The target is a PPC domain-containing protein from Candidatus Thorarchaeota.

Target sequence: MDPGEDVLESIEAVAKEYGIKSGQISLIGAVSKAKLGYYHRESAEYKHFMVNEDVEVVSCMGDISSHEGNIVVHAHMIVADESGKCYGGHLMIGCEVSVTIELVVIETEINLTRKYDDLTGLNLLNIH

Starting minibinder sequence: MRIYYLPDGYYVVIADKDGDSFTIVLRDRRTGKEEIEVTIETNDPQEVIAVAIAVYAYFKRANQ

Backbone model:
């Protein structure tokens, strides 16, 4: 990924480019801003916060799956500032690449699909 | 099984499983040119990722 690209959108674009419907992802690199989420169970919605500075992507791991025929990228990310303070959460649209992001995708042979779960209000992995 | 290593916006390393081997190809994403191809005998995805990184590193060093 190159400077100015969105992290989540770029993963989705890679998945579409190579026809990846199921897989494991991991990445490292640097972003100039991060938008990270937290699922608030009481309201059944994601809350978010912004890190508006250059930060290192210390860890980002997740999966590519399908929900109702659409590709879904689900990942969590940890970023660190220059003092080593870390911020972590659910990867959202709004993370801008500053220098580069190195991405690994392992395409699985098992179909990873998601199904809406009434108990949590989330689309959870459903393996057949 | 297929494994992708994207070190930047310009190159991709694609490893394709065939039996007990992976064929690993470094490709220029803009032109489609295949710069390096190697085959390794393994069933370990982590070994494949390590080779993919090394292939890219070798290519970058050789083309300075």
């Amino acid at each position: 990924m190159d400077p100015g690209e969105d992290v989540l959108e770029s993963i989705e674009a890679v998945a579409k480019e190579y026809g990846i419907k199921s897989g494991q992802i991991s990445l490292i690199g640097a972003v100039s801003k991060a938008k990270l989420g937290y699922y608030h169970r009481e309201s059944a919605e994601y809350k978010h916060f912004m890190v508006n500075e250059d930060v290192e992507v210390v860890s980002c791991m997740g999966d590519i799956s399908s929900h109702e025929g659409n590709i879904v990228v689900h990942a969590h990310m940890i970023v660190a500032d220059e003092s080593g303070k870390c911020y972590g959460g659910h990867l959202m649209i709004g993370c801008e690449v500053s220098v580069t992001i190195e991405l690994v995708v392992i395409e699985t042979e098992i179909n990873l699909t998601r199904k809406y779960d009434d108990l949590t209000g989330l689309n959870l992995l459903n393996i057949h | 099984m297929r494994i992708y290593y994207l070190p930047d916006g310009y190159y991709v390393v694609i490893a394709d499983k065939d039996g007990d081997s992976f064929t690993i190809v470094l490709r220029d994403r803009r032109t489609g040119k295949e710069e390096i191809e190697v085959t390794i005998e393994t069933n370990d995805p982590q070994e494949v990722i390590a080779v993919a990184i090394a292939v890219y590193a070798y290519f970058k060093r050789a083309n300075q």

All structures here are computed, and each verdict on binding is a prediction from a modelled interface, not a measurement.

Can the starting binder take Tyr4 to Phe and Val12 to Ile without losing predicted binding?

Result: No, binding likely drops sharply, and the starting design remains the current lead. In it, Tyr4 rests against the target's Tyr18, Ile20 and Val105, and binder Val12 also meets Tyr18. The candidate cannot be placed reliably, so contacts do not reveal which mutation is responsible.

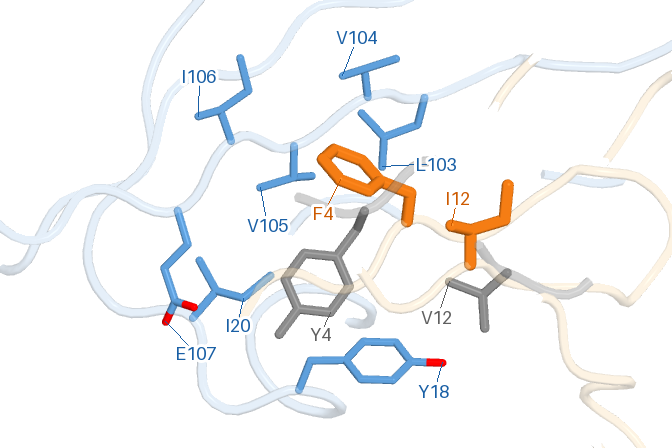
Tyr4 to Phe and Val12 to Ile are overlaid on the earlier pose near target Tyr18, Ile20 and Val105, with old side chains gray, new ones orange and target residues blue. In every panel, a dashed line is a polar contact in that particular model; the description keeps to bonds found in a majority of the models.

Do the binder mutations Asp8 to Asn and Val12 to Leu favour binding or disfavour it?

Result: They are predicted to disfavour it strongly. Asp8 only grazes the target's Met1, Asp2 and Thr100, and no dependable pose emerges. Both candidates so far enlarge Val12, which may crowd target Tyr18, but neither isolates that change.

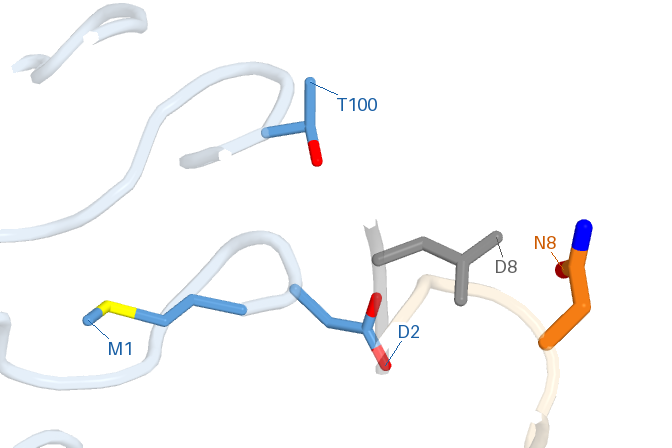
Asp8 to Asn is overlaid on the earlier pose near target Met1, Asp2 and Thr100.

How is the favourability of binding affected by binder Tyr4 to Phe with Asp8 to Leu?

Result: It is predicted to be about the same, so neither is kept. Phe4 preserves tyrosine's contacts, and Leu8 leans on target Asp2 and Thr100. Binder Arg2 gains a salt bridge to target Glu107, while binder Met1 leaves target Ile106. Since Phe4 is tolerated here, Ile12 is the likelier cause of the first candidate's loss.

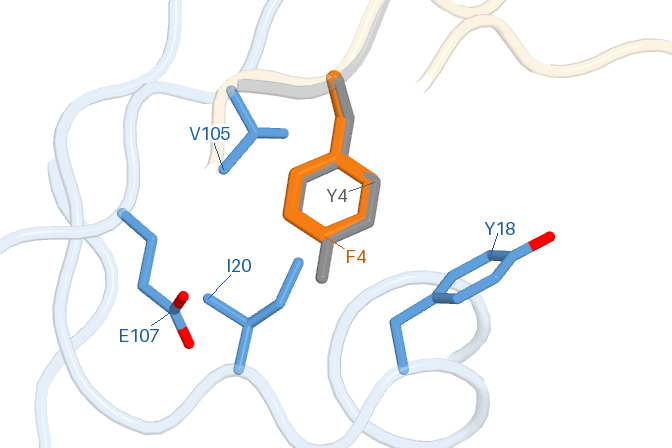
Tyr4 to Phe is shown with target Tyr18, Ile20 and Val105.

Would Arg2 to Asn, Leu6 to Glu and Pro45 to Asp hurt how this binder sticks to the target?

Result: Yes, they are predicted to hurt. Glu6, in the binder's first strand, keeps the backbone hydrogen bond to target Leu103 but loses leucine's packing against Val14 and Leu103. Asn2 hydrogen-bonds to target Glu107, and helix position 45 stays peripheral. Placing a charge at a hydrophobic patch is a plausible cause, though not isolated.

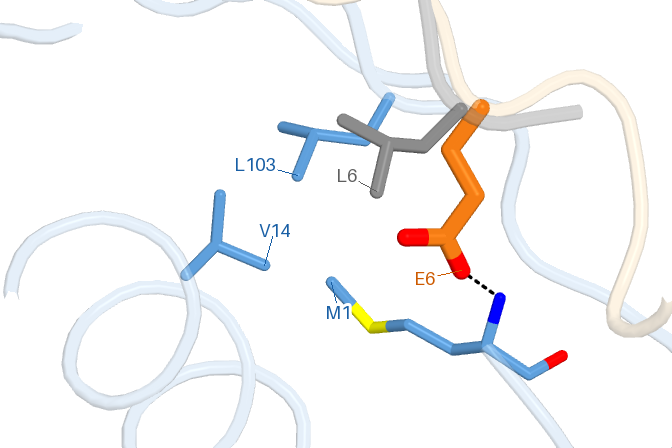
Leu6 to Glu is shown with target Met1, Val14 and Leu103.

Can the binder take Asp8 to Glu without losing predicted binding?

Result: No, binding likely falls steeply. This loop mutation keeps the charge and adds just one methylene group. The candidate has no trustworthy pose, and aspartate's faint contacts do not explain so large a loss.

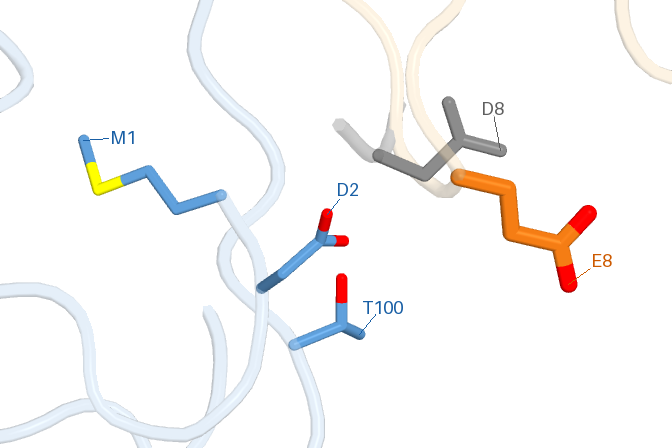
Asp8 to Glu is overlaid on the earlier pose near target Met1, Asp2 and Thr100.

Do binder Leu6 to Ile and Gly9 to Asn favour binding or disfavour it?

Result: Neither, the prediction suggests. Ile6 remains hydrophobic and still covers target Val14 and Leu103. In the loop, Gly9's backbone hydrogen bond to target Asp2 gives way to Asn9 bonds with Asp2 and Glu5, without evident net benefit.

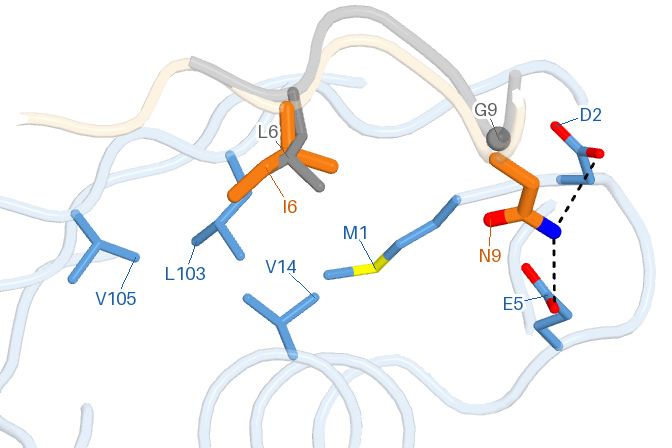
Leu6 to Ile and Gly9 to Asn appear with target Asp2, Glu5, Val14 and Leu103.

How is the favourability of binding affected by binder Gly9 to Tyr?

Result: It is predicted to go far down. The current lead's backbone approaches target Asp2 here, and a ring as large as tyrosine's may crowd that spot or distort the loop. Without a reliable pose, this remains an inference.

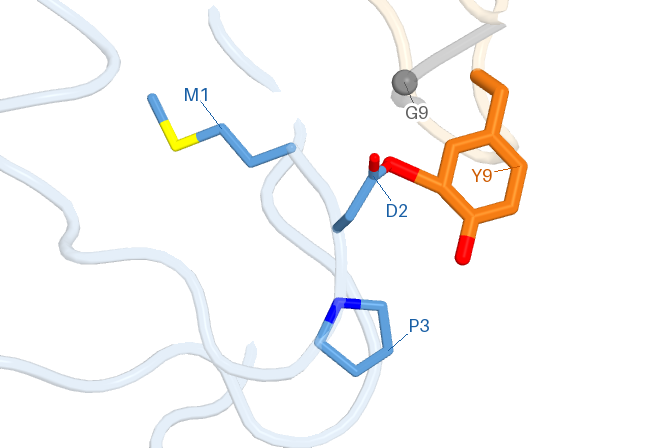
Gly9 to Tyr is shown with target Met1, Asp2 and Pro3.

Would Leu6 to Gln hurt how this binder sticks to the target?

Result: Yes, it is predicted to hurt. Glutamine's contacts are uncertain, but it replaces a leucine that lies against target Val14 and Leu103. Because glutamine is uncharged, polarity alone seems enough to make a poor match for this patch.

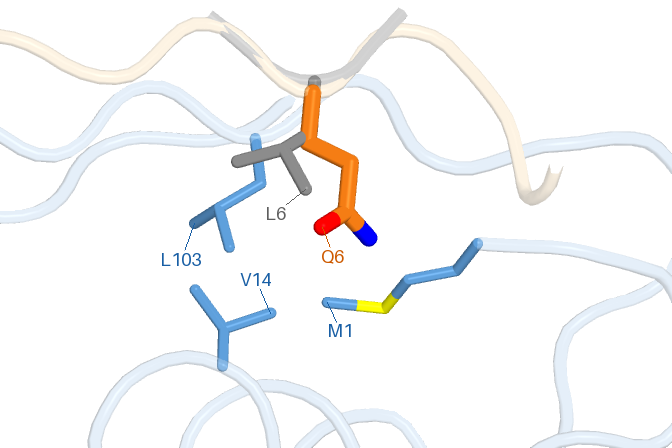
Leu6 to Gln is shown with target Met1, Val14 and Leu103.

Can the binder take Leu6 to Val, Asp8 to Arg and Gln46 to Met without losing predicted binding?

Result: Yes, binding is expected to hold steady, leaving the current lead in place. Val6, though smaller, retains the hydrophobic contacts with target Val14 and Leu103. Arg8 settles against target Pro3 and Thr100, and helix position 46 makes no lasting contact before or after.

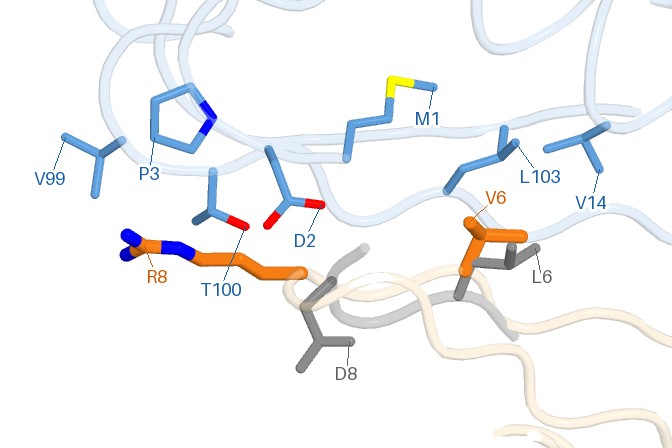
Leu6 to Val and Asp8 to Arg appear with target Pro3, Val14, Thr100 and Leu103.

Do binder Tyr4 to Ala and Leu6 to Phe favour binding or disfavour it?

Result: Neither, as modelled. Ala4 keeps the backbone bond to target Val105 but gives up the ring's packing. Phe6 holds target Val14 and Leu103 and also reaches Tyr18, so the new ring may compensate for the missing one.

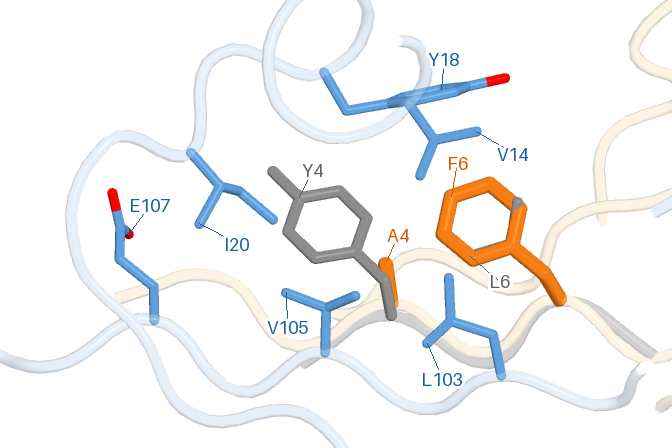
Tyr4 to Ala and Leu6 to Phe appear with target Val14, Tyr18, Leu103 and Val105.

How is the favourability of binding affected by binder Met1 to Ile, Tyr4 to Arg and Gly9 to Ala?

Result: It is predicted to fall sharply. The original residues contact target Ile106, Tyr18 and Asp2 respectively, but their replacements cannot be placed with confidence. Arginine's charge probably suits the hydrophobic surface under Tyr4 poorly, though the other mutations may contribute.

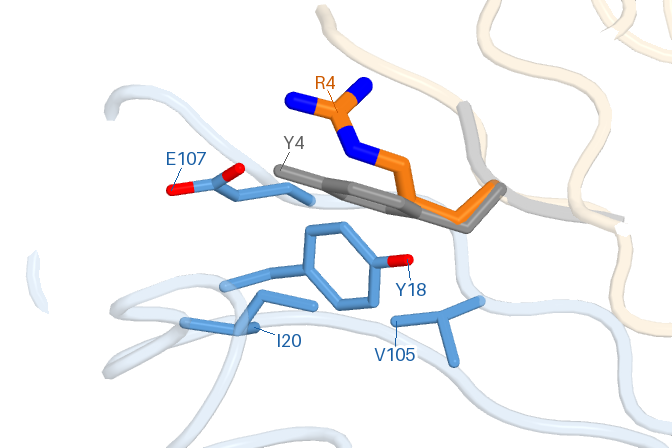
Tyr4 to Arg is shown with target Tyr18, Ile20 and Val105.

Would Arg2 to Lys, Leu6 to Phe and Asp8 to Glu hurt how this binder sticks to the target?

Result: No, the prediction shows no real effect. Lys2 keeps the backbone pairing with target Glu107, and Phe6 reaches target Tyr18 as binder Val12 loses it. Glu8, so costly alone, is tolerated here, which suggests its effect depends on the accompanying mutations.

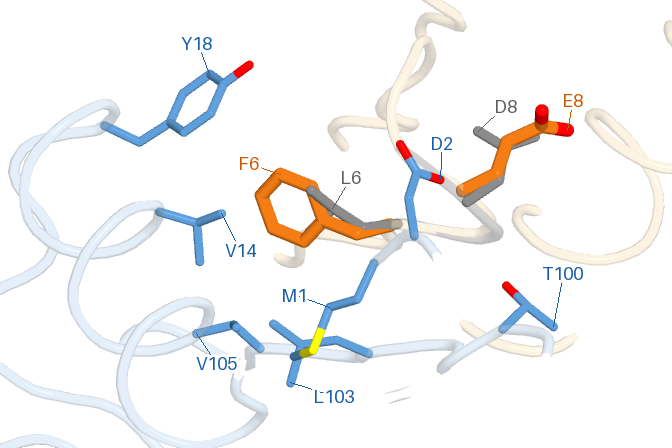
Leu6 to Phe and Asp8 to Glu appear with target Met1, Asp2, Val14, Tyr18 and Leu103.

Can the binder take Pro7 to Arg and Gly9 to His without losing predicted binding?

Result: Yes, modelled binding stays level, and the starting design is still the current lead. Arg7 adds a salt bridge to target Glu102 and a backbone bond to target Met1, while His9 hydrogen-bonds to target Glu5. Binder Leu6 loses its packing against target Leu103, perhaps offsetting these gains.

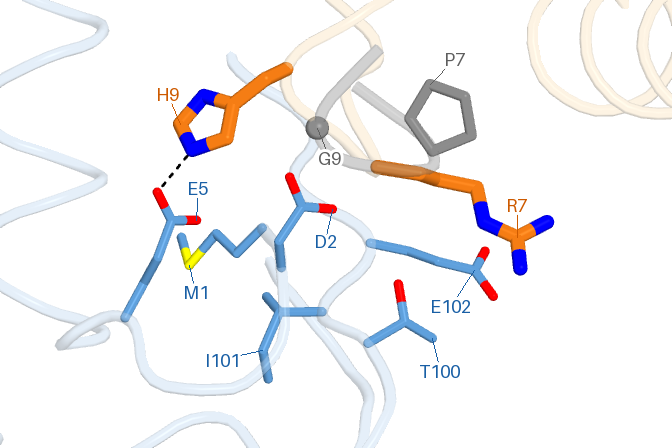
Pro7 to Arg and Gly9 to His appear with target Met1, Asp2, Glu5 and Glu102.

Does binder Tyr4 to Phe alone favour binding or disfavour it?

Result: It is predicted to favour it, and this candidate becomes the current lead. The ring keeps its contacts with target Tyr18, Ile20 and Val105, a surface that may prefer it without the hydroxyl. Binder Arg2 gains a salt bridge to target Glu107 and a hydrogen bond to Tyr18's backbone. The earlier pairing with Leu8 apparently masked the benefit.

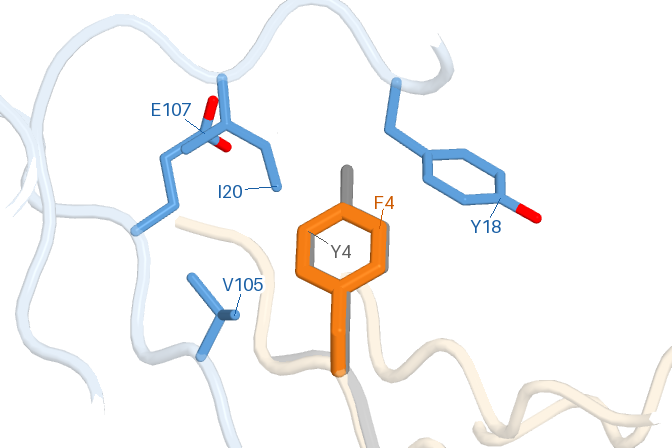
Tyr4 to Phe is shown with target Tyr18, Ile20, Val105 and Glu107.

How is the favourability of binding affected by binder Pro7 to Val, Gly9 to Ser and Ile53 to Lys?

Result: It is computed to go up, so all three join Phe4 in the current lead. Unlike proline, Val7 has a backbone NH to donate; it takes over binder Asp8's backbone bond to target Met1 and rests against target Glu102. Ser9 keeps the backbone bond to target Asp2 and adds one through its side chain. Lys53, in the helix, only brushes target Val104. The loop changes plausibly help, but none is isolated.

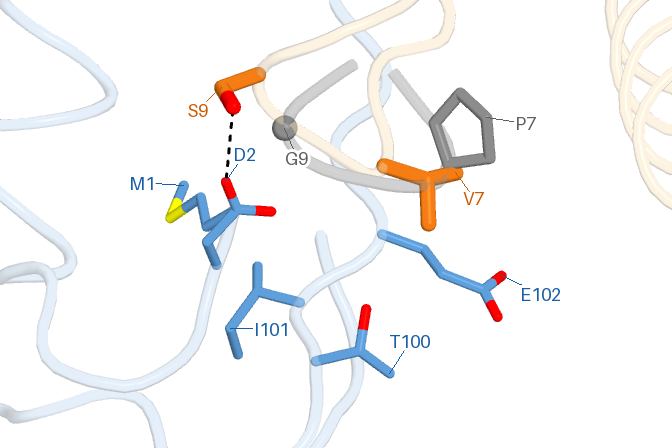
Pro7 to Val and Gly9 to Ser appear with target Met1, Asp2 and Glu102.

Would Val12 to Pro and Arg29 to Lys hurt how this binder sticks to the target?

Result: No, they are predicted to help, and both are kept. Pro12 makes less contact with target Tyr18 than valine does. Lys29 retains the salt bridge to target Glu17 but loses arginine's hydrogen bond to Tyr18. These contacts do not explain the gain; proline may stiffen its loop.

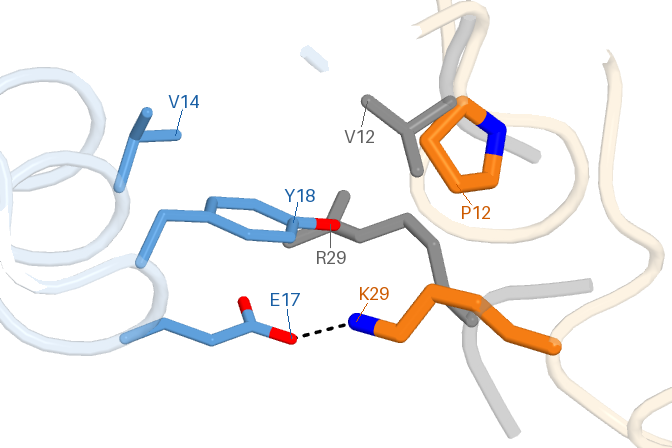
Val12 to Pro and Arg29 to Lys appear with target Val14, Glu17 and Tyr18.

The best design overall carries Phe4, Val7, Ser9, Pro12, Lys29 and Lys53. Its interface is modelled with confidence, and it is predicted to bind far better than the start.

Final sequence: MRIFYLVDSYYPVIADKDGDSFTIVLRDKRTGKEEIEVTIETNDPQEVIAVAKAVYAYFKRANQ

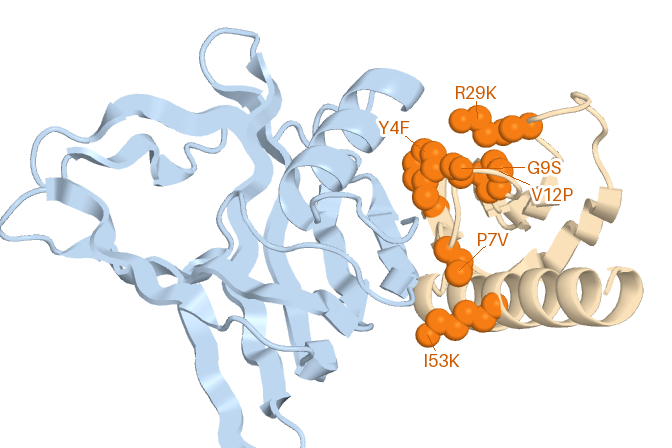
The final complex shows the target in pale blue and the binder in pale orange, with mutated side chains as orange spheres.

The predictions favour a binder strand whose positions 2, 4 and 6 pair through the backbone with target Glu107, Val105 and Leu103. Position 4 does best with phenylalanine against target Tyr18, Ile20 and Val105. Position 6 needs a hydrophobic side chain for target Val14 and Leu103, with Ile, Val and Phe each tolerated alongside other mutations. Binder Ile3, Tyr5 and Ile49 cover target Val104 and Ile106, while positive residues at 2 and 29 meet target Glu107 and Glu17. In the loops, Val7, Ser9 and Pro12 are favoured as parts of combinations.

The predictions argue against polar or charged residues at position 6, tyrosine at 9 and glutamate alone at 8. Less certainly, they also discourage arginine at 4 and isoleucine or leucine at 12.